# Fitting a nanobody to a strand edge on an Fe2OG dioxygenase

An exposed strand edge poses a double chemical problem: its backbone offers hydrogen bonds that demand precise alignment, while the greasy side chains around it need covering. The Fe2OG dioxygenase domain-containing protein from Nostoc sphaeroides presents such a site, flanked by helices and loops. The structures and binding effects described here all come from computation, not from experiment.

Target sequence: MELGFVKKRIEKFVDIKFNSVLANLYRDGSDSNGWHSDNEKELGENPIIASLSLGASRKFKLRNNRNGENIDLILENGSLLIMAGSTQTYWKHTVPKTRQNVSPRINLTYRVVNNLNP

Starting nanobody: EVQLVESGGGLVQAGGSLGLSCSASGLIFPLNPMGWYRQAPGKQREFVARIIDDSRTIYADTVKGRFTISRDNAKNTVYLQMNSLKPEDTAVYYCSSALIVNDEYWGQGTLVTVSS

Predicted complex (target, then binder):
């Protein structure tokens, strides 16, 4: 898979140019990412976040900060998750640990980082 | 269970207007990008419009300036206002939702026929 091609396809889908990519390696089921939001100040209000999963499938959960509503997803190899609108304001997300024997997973998180001064 | 139900299709004269609706259930509507696609007989399904959040919209070149996509998060509904319709706009119009882009949900479609 050519990452430049994937980035361009994502950018066409959301009509935005990403300037940042963050890679996370999940070596096995003990690697996880706790409940958080991608709400750093440099991302601005209502960021568009694109998450590409490569390798083993892992569970991904979203929880509403206000009412506790849950969305459970399985992010399989090659899946592209789009988080947009007020998701990072009103929801947290996690990749929980699992005791199952899973192969490695890499996640690529595409973002627009707003750190330029006029 | 995710369900997308299109409505508002019908027969309209060229130059006329038509509004489509898509009612969504079984998903967290404000989080989901929503879109419209169309398929004319014997042709591949083609992109028409997408709304990412409350304000970011994307249109196919063939419909820019004539079609407007919008959403009402309180009603879990996405709309497609089609103006200045042409016979070439004749197609089955499908509503789509894609939180995971390569795992889109689709409606059953609504037929729009534009007569000359």
């Amino acid at each position: 898979m050519e990452l430049g091609f994937v980035k361009k396809r994502i950018e066409k889908f959301v009509d935005i140019k990403f300037n940042s990519v963050l890679a996370n390696l999940y070596r096995d089921g003990s690697d996880s990412n706790g409940w958080h939001s991608d709400n750093e100040k440099e991302l601005g209000e209502n960021p568009i976040i694109a998450s590409l999963s490569l390798g083993a499938s892992r569970k991904f959960k979203l929880r509403n900060n206000r009412n506790g509503e849950n969305i459970d997803l399985i992010l399989e190899n090659g899946s592209l998750l789009i988080m947009a609108g007020s998701t990072q304001t009103y929801w947290k997300h996690t990749v929980p640990k699992t005791r199952q024997n899973v192969s490695p997973r890499i996640n690529l998180t595409y973002r627009v980082v707003n750190n330029l001064n006029p | 269970e995710v369900q997308l139900v299109e409505s508002g299709g019908g027969l309209v004269q060229a130059g006329g207007s038509l509004g489509l609706s898509c009612s969504a259930s079984g998903l967290i509507f404000p989080l989901n990008p929503m879109g419209w696609y169309r398929q004319a007989p014997g042709k591949q399904r083609e992109f028409v419009a997408r709304i990412i959040d409350d304000s970011r919209t994307i249109y196919a070149d063939t419909v820019k300036g004539r079609f407007t996509i919008s959403r009402d998060n309180a009603k879990n509904t996405v709309y497609l206002q089609m103006n200045s319709l042409k016979p070439e706009d004749t197609a089955v119009y499908y509503c789509s939702s894609a939180l995971i882009v390569n795992d889109e949900y689709w409606g059953q479609g609504t037929l729009v026929t534009v007569s000359s």

Numbering is sequential along each chain rather than following an antibody scheme. A script chooses the substitutions, all in the nanobody, and each variant is built from and compared with the best design so far.

## CDR2 and CDR3 around the target's Phe13

Ile58Met changes a CDR2 residue lying against the target's Val14 and Asp15. It appears, in the model, to impair binding. Methionine keeps those neighbours and reaches target Phe13 too, so the contacts don't explain the drop.

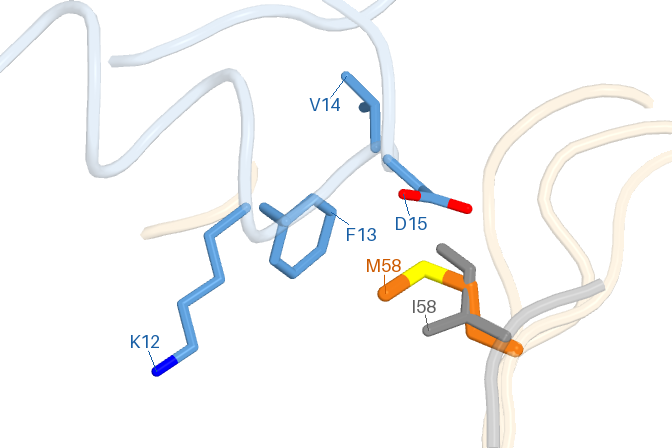
Ile58Met beside target Phe13, Val14 and Asp15, with the old side chain gray, the new one orange and target residues blue. These views use one predicted model apiece and draw its polar contacts as dashes; a bond that most other predictions lack is treated as absent in the text.

Ile100Trp replaces a CDR3 residue that only grazes target Leu73, Leu75 and Ser79 through Leu81. The variant behaves as a severely compromised binder in the prediction. No reliable placement emerges, perhaps because light contact need not mean room for an indole.

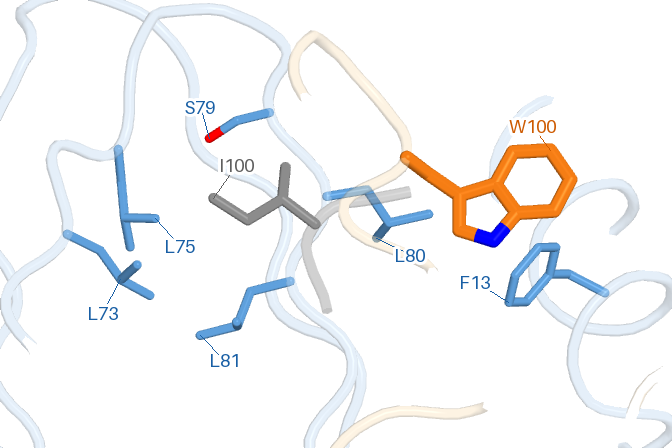
Ile100Trp laid onto the earlier pose, near target Leu73, Leu75 and Leu81.

Arg50Leu alters a CDR2 arginine that rests against target Phe13 and hydrogen-bonds to its backbone. This seems to hurt predicted binding badly. The docking becomes uncertain, plausibly because leucine's side chain cannot donate that bond.

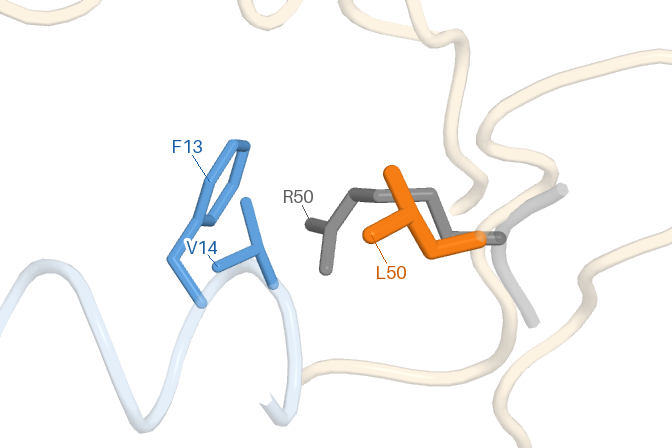
Arg50Leu near target Phe13 and Val14.

Val101Ile enlarges a CDR3 residue that touches target Phe13, Leu80 and Ile82 and pairs with Leu80, backbone to backbone. The mutant is predicted to bind more avidly, and becomes the best design so far. Isoleucine retains those contacts and reaches target Ile10, probably filling spare hydrophobic space while keeping the beta-branching that suits a strand.

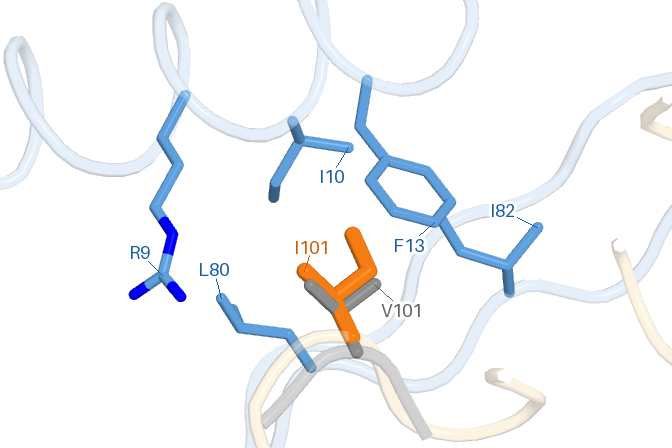
Val101Ile among target Ile10, Phe13, Leu80 and Ile82.

Arg50Phe puts a ring in place of the arginine bonded to target Phe13. The forecast is a large impairment. The model settles on no convincing complex, suggesting that aromatic packing cannot replace the hydrogen bond.

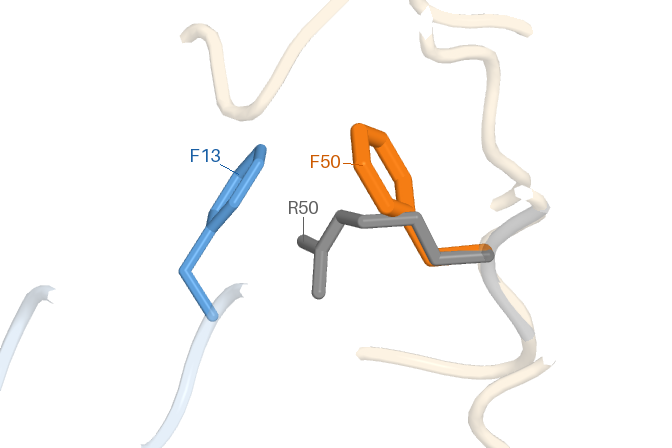
Arg50Phe laid onto the earlier pose, beside target Phe13.

## CDR1 by the target's Trp91, and neighbouring loops

Pro30Glu changes a CDR1 residue with no consistent target contact. It appears to improve modelled binding and is carried forward. Glutamate hydrogen-bonds to target Trp91, probably accepting from the indole NH, though losing proline may also relax the loop.

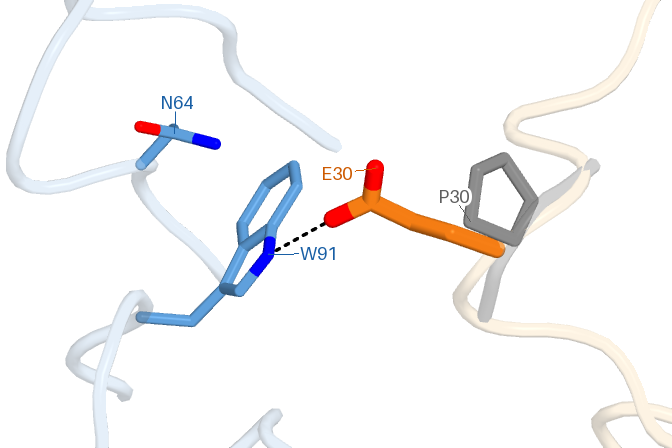
Pro30Glu near target Asn64 and Trp91.

Leu31Ser shrinks a CDR1 side chain that covers target Ile71, Thr87 and Trp91. The variant behaves as a weaker binder in the calculation. It gains hydrogen bonds to target Ala84 and Thr87 but leaves Ile71 and Trp91, while nanobody Glu30 and Asp53 lose their bonds. The new polar contacts apparently cannot repay those losses.

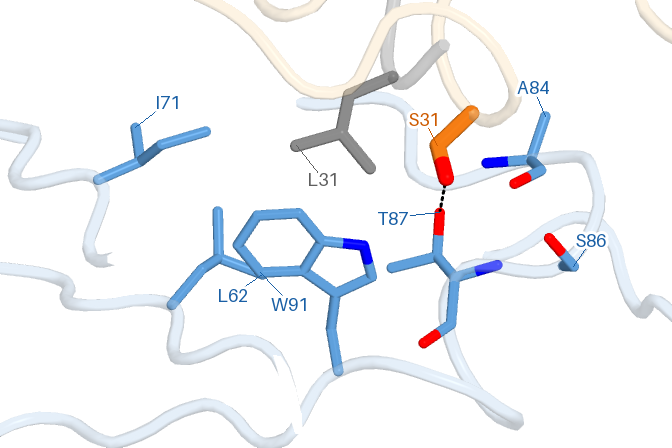
Leu31Ser among target Ile71, Ala84, Thr87 and Trp91.

Ala98Val adds bulk where CDR3 meets target Phe13. This seems to hurt predicted binding. Valine still touches the ring, and nanobody Glu30 gains a salt bridge to target Arg66, but Ile101 loses target Ile10 and Asn102 its bonds to the target backbone. The larger side chain may nudge CDR3 out of position.

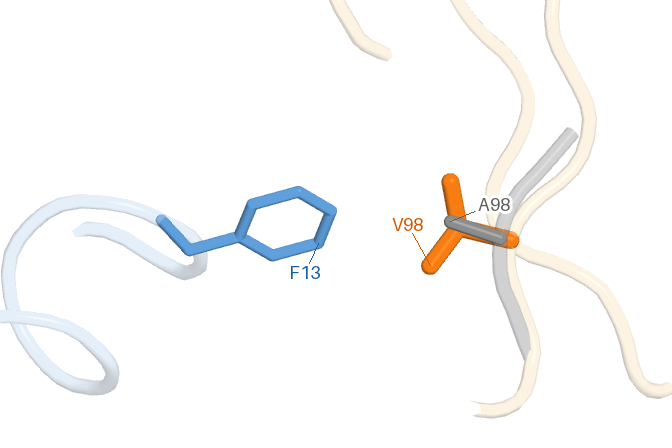
Ala98Val against target Phe13.

Glu30Pro + Leu31Ile + Ile58Thr alters the residue bonded to target Trp91, the leucine covering Ile71, Thr87 and Trp91, and the contact with Val14 and Asp15. The mutant is expected to bind far less avidly. The Trp91 bond vanishes, nanobody Ile31 keeps only Thr87, and Thr58 just brushes Asp15. Position 30 reverses an earlier gain, but the blame cannot be divided further.

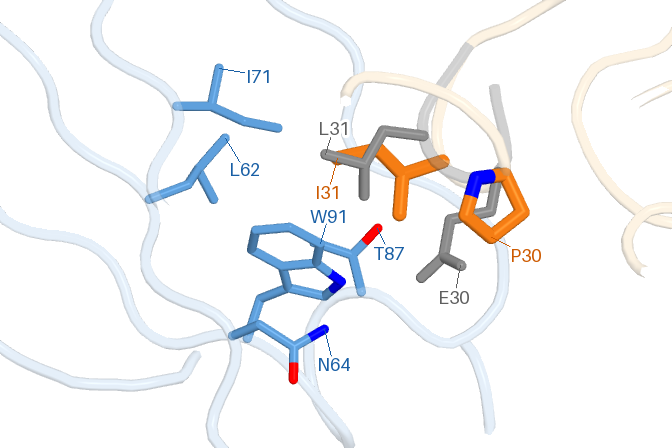
Leu31Ile and Glu30Pro near target Ile71, Thr87 and Trp91.

Leu31His + Ile52Leu + Ile101Trp spans all three loops, changing residues that touch target Trp91, Val14 and Phe13, respectively. The model points to a severe impairment. It offers no trustworthy binding mode; crowding by tryptophan is plausible, but no substitution is isolated.

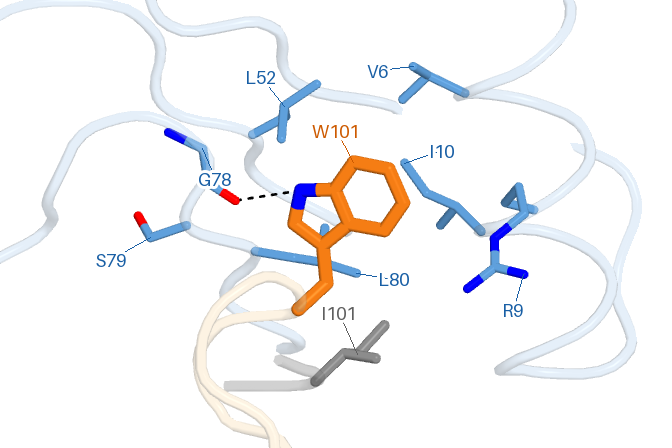
Ile101Trp near target Arg9, Ile10 and Leu80.

## The rim of the site

Arg56His changes a CDR2 residue leaning on target Ile48. It appears to have no real effect on computed binding and is not kept. Histidine maintains that contact and hydrogen-bonds to the backbone of target Val14, suggesting arginine's charge is dispensable here.

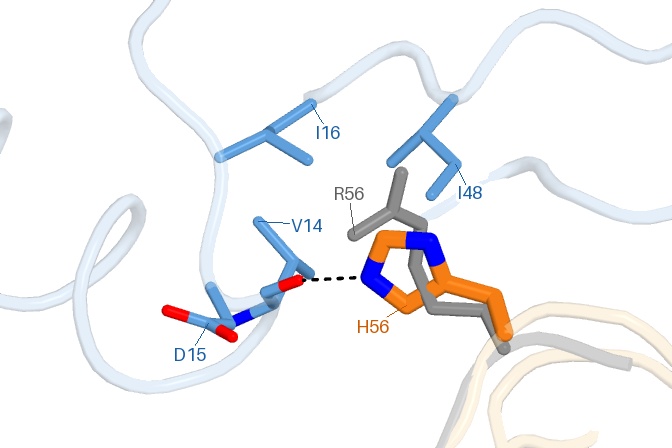
Arg56His near target Val14 and Ile48.

Ile28Thr makes a CDR1 residue polar where it meets target Glu69, Ile71 and Trp91. The variant behaves as an equivalent binder in the model, so isoleucine stays. Threonine still touches Ile71 and Trp91 and hydrogen-bonds to Glu69, perhaps offsetting its smaller hydrophobic surface.

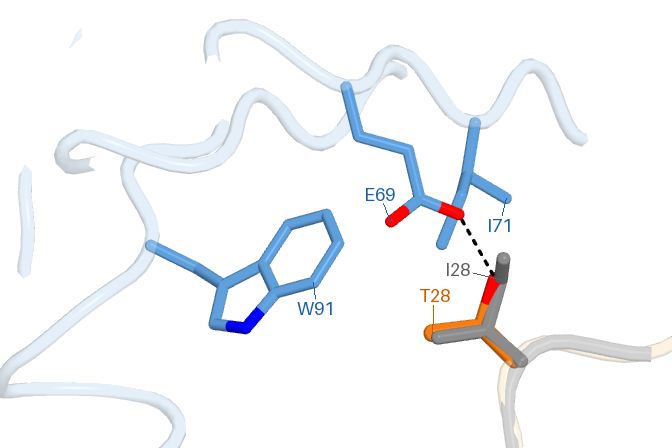
Ile28Thr beside target Glu69, Ile71 and Trp91.

## The strand edge and the contacts around it

Ile101Tyr swaps the side chain nestled among target Ile10, Phe13, Leu80 and Ile82. This seems to hurt predicted binding greatly. The backbone pairing survives, but the Ile10 contact goes, as does nanobody Asp53's bond to target Gly85. The space probably suits a compact aliphatic group better than a phenol.

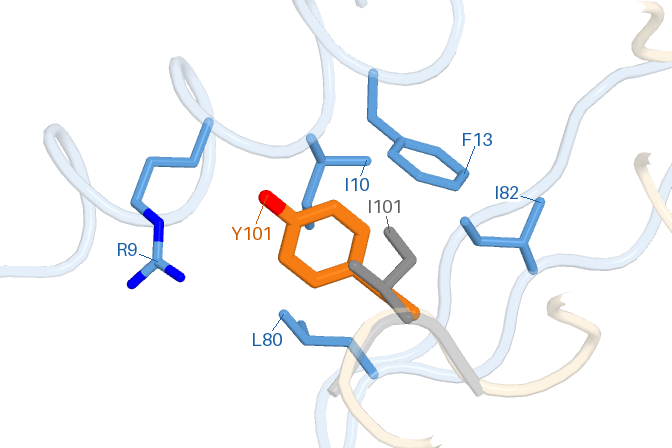
Ile101Tyr among target Ile10, Phe13, Leu80 and Ile82.

Arg50Gly + Arg56Tyr + Leu99Pro changes the arginines at target Phe13 and Ile48, plus a CDR3 leucine that touches Leu81 and pairs with Ile82's backbone. The mutant should bind far less avidly, by the model's estimate. Its position on the target is unresolved. Glycine lacks a side chain and proline a backbone NH, so either could be responsible, and tyrosine's part is unknown.

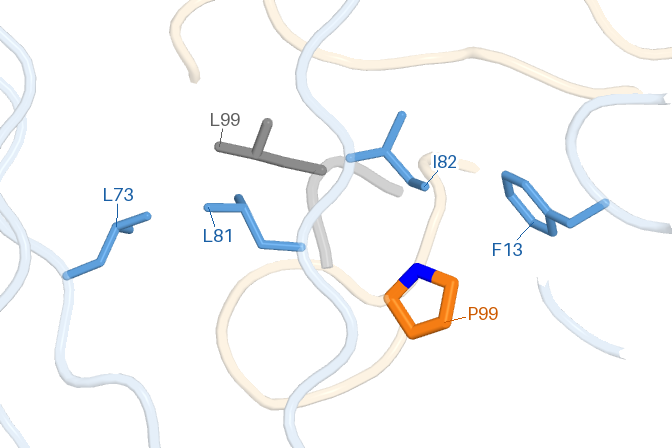
Leu99Pro laid onto the earlier pose, near target Leu81 and Ile82.

Arg50Leu returns, now alongside Glu30 and Ile101, again replacing the arginine at target Phe13. The prediction is a large impairment. No dependable complex emerges, so the gains elsewhere apparently cannot compensate for the arginine.

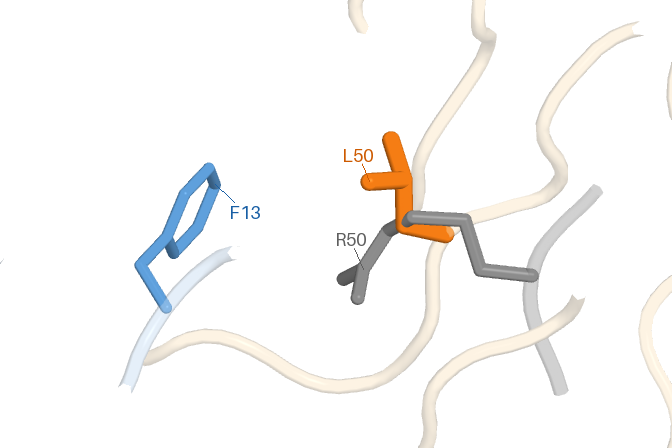
Arg50Leu beside target Phe13.

Leu99Tyr enlarges the residue that lies against target Leu81 and pairs with Ile82. It appears to impair modelled binding severely. The pairing holds, but tyrosine trades Leu81 for target Ile71, while nanobody Glu30 loses its Trp91 bond and Asp53 leaves Gly85. The ring may push the other loops out of place.

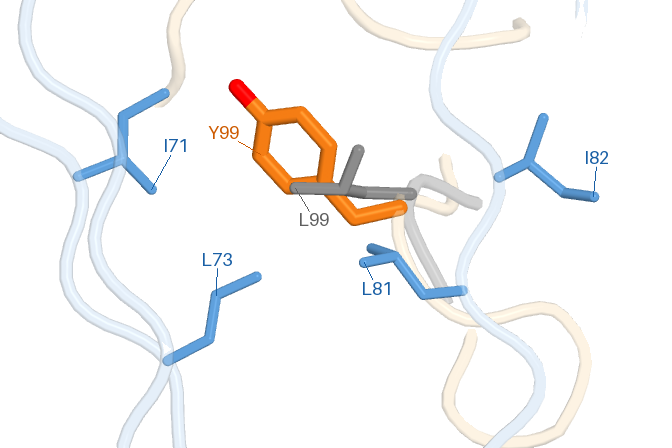
Leu99Tyr among target Ile71, Leu73, Leu81 and Ile82.

Ile58Pro revisits the contact with target Val14 and Asp15. The variant behaves as a much poorer binder in the prediction. Proline keeps only Asp15 and may distort the nanobody's strand. Since methionine also falls short despite reaching Val14, isoleucine's particular shape may matter.

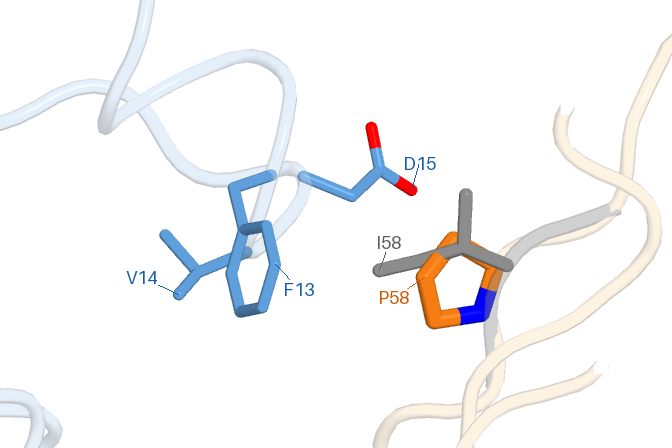
Ile58Pro near target Phe13, Val14 and Asp15.

Asn32Tyr + Pro33Val + Asn102Asp changes a CDR1 asparagine without a regular partner, a proline skimming target Phe13 and Ile82, and a CDR3 asparagine bonded to the backbone of target Gly78 and Leu80. The combination seems to help predicted binding and is kept. Nanobody Tyr32 grazes target Ile71, Val33 settles against Phe13, and Asp102 trades the backbone bonds for a salt bridge with Arg9. Charge pairing and firmer packing may both contribute, but no substitution can be credited alone.

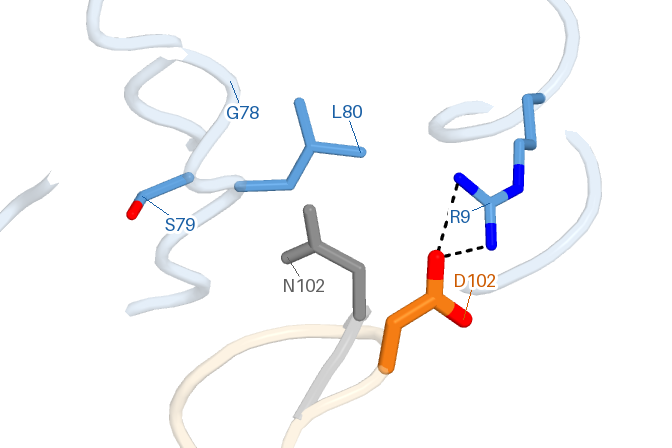
Asn102Asp near target Arg9, Gly78 and Leu80.

## What this target wants

The best design overall carries Pro30Glu + Asn32Tyr + Pro33Val + Val101Ile + Asn102Asp. It is predicted to bind far better than the starting nanobody, with a confidently modelled interface.

Final nanobody: EVQLVESGGGLVQAGGSLGLSCSASGLIFELYVMGWYRQAPGKQREFVARIIDDSRTIYADTVKGRFTISRDNAKNTVYLQMNSLKPEDTAVYYCSSALIIDDEYWGQGTLVTVSS

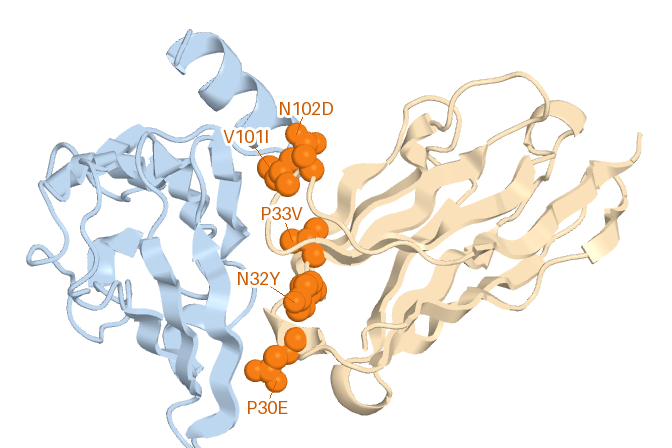
The final complex, with the target pale blue, the nanobody pale orange and side chains that differ from the start as orange spheres.

The predictions favor a CDR3 that pairs with the target's strand at Leu80 and Ile82, using nanobody Leu99, Ile100 and Ile101 for aliphatic packing and a small Ala98 beside them. In CDR2, they favor Arg50 bonded to target Phe13's backbone and Ile58 against Val14. In CDR1, they favor Leu31 and a hydrogen-bond acceptor, Glu30, at target Trp91. Tyr32, Val33 and the Asp102 salt bridge to target Arg9 are supported only as a set, while nanobody positions 28 and 56 tolerate the polar alternatives tried.

The predictions argue against large aromatics at nanobody positions 99 to 101, hydrophobic replacements for Arg50, proline at 58, and giving up Leu31's hydrophobic cover for extra hydrogen bonds.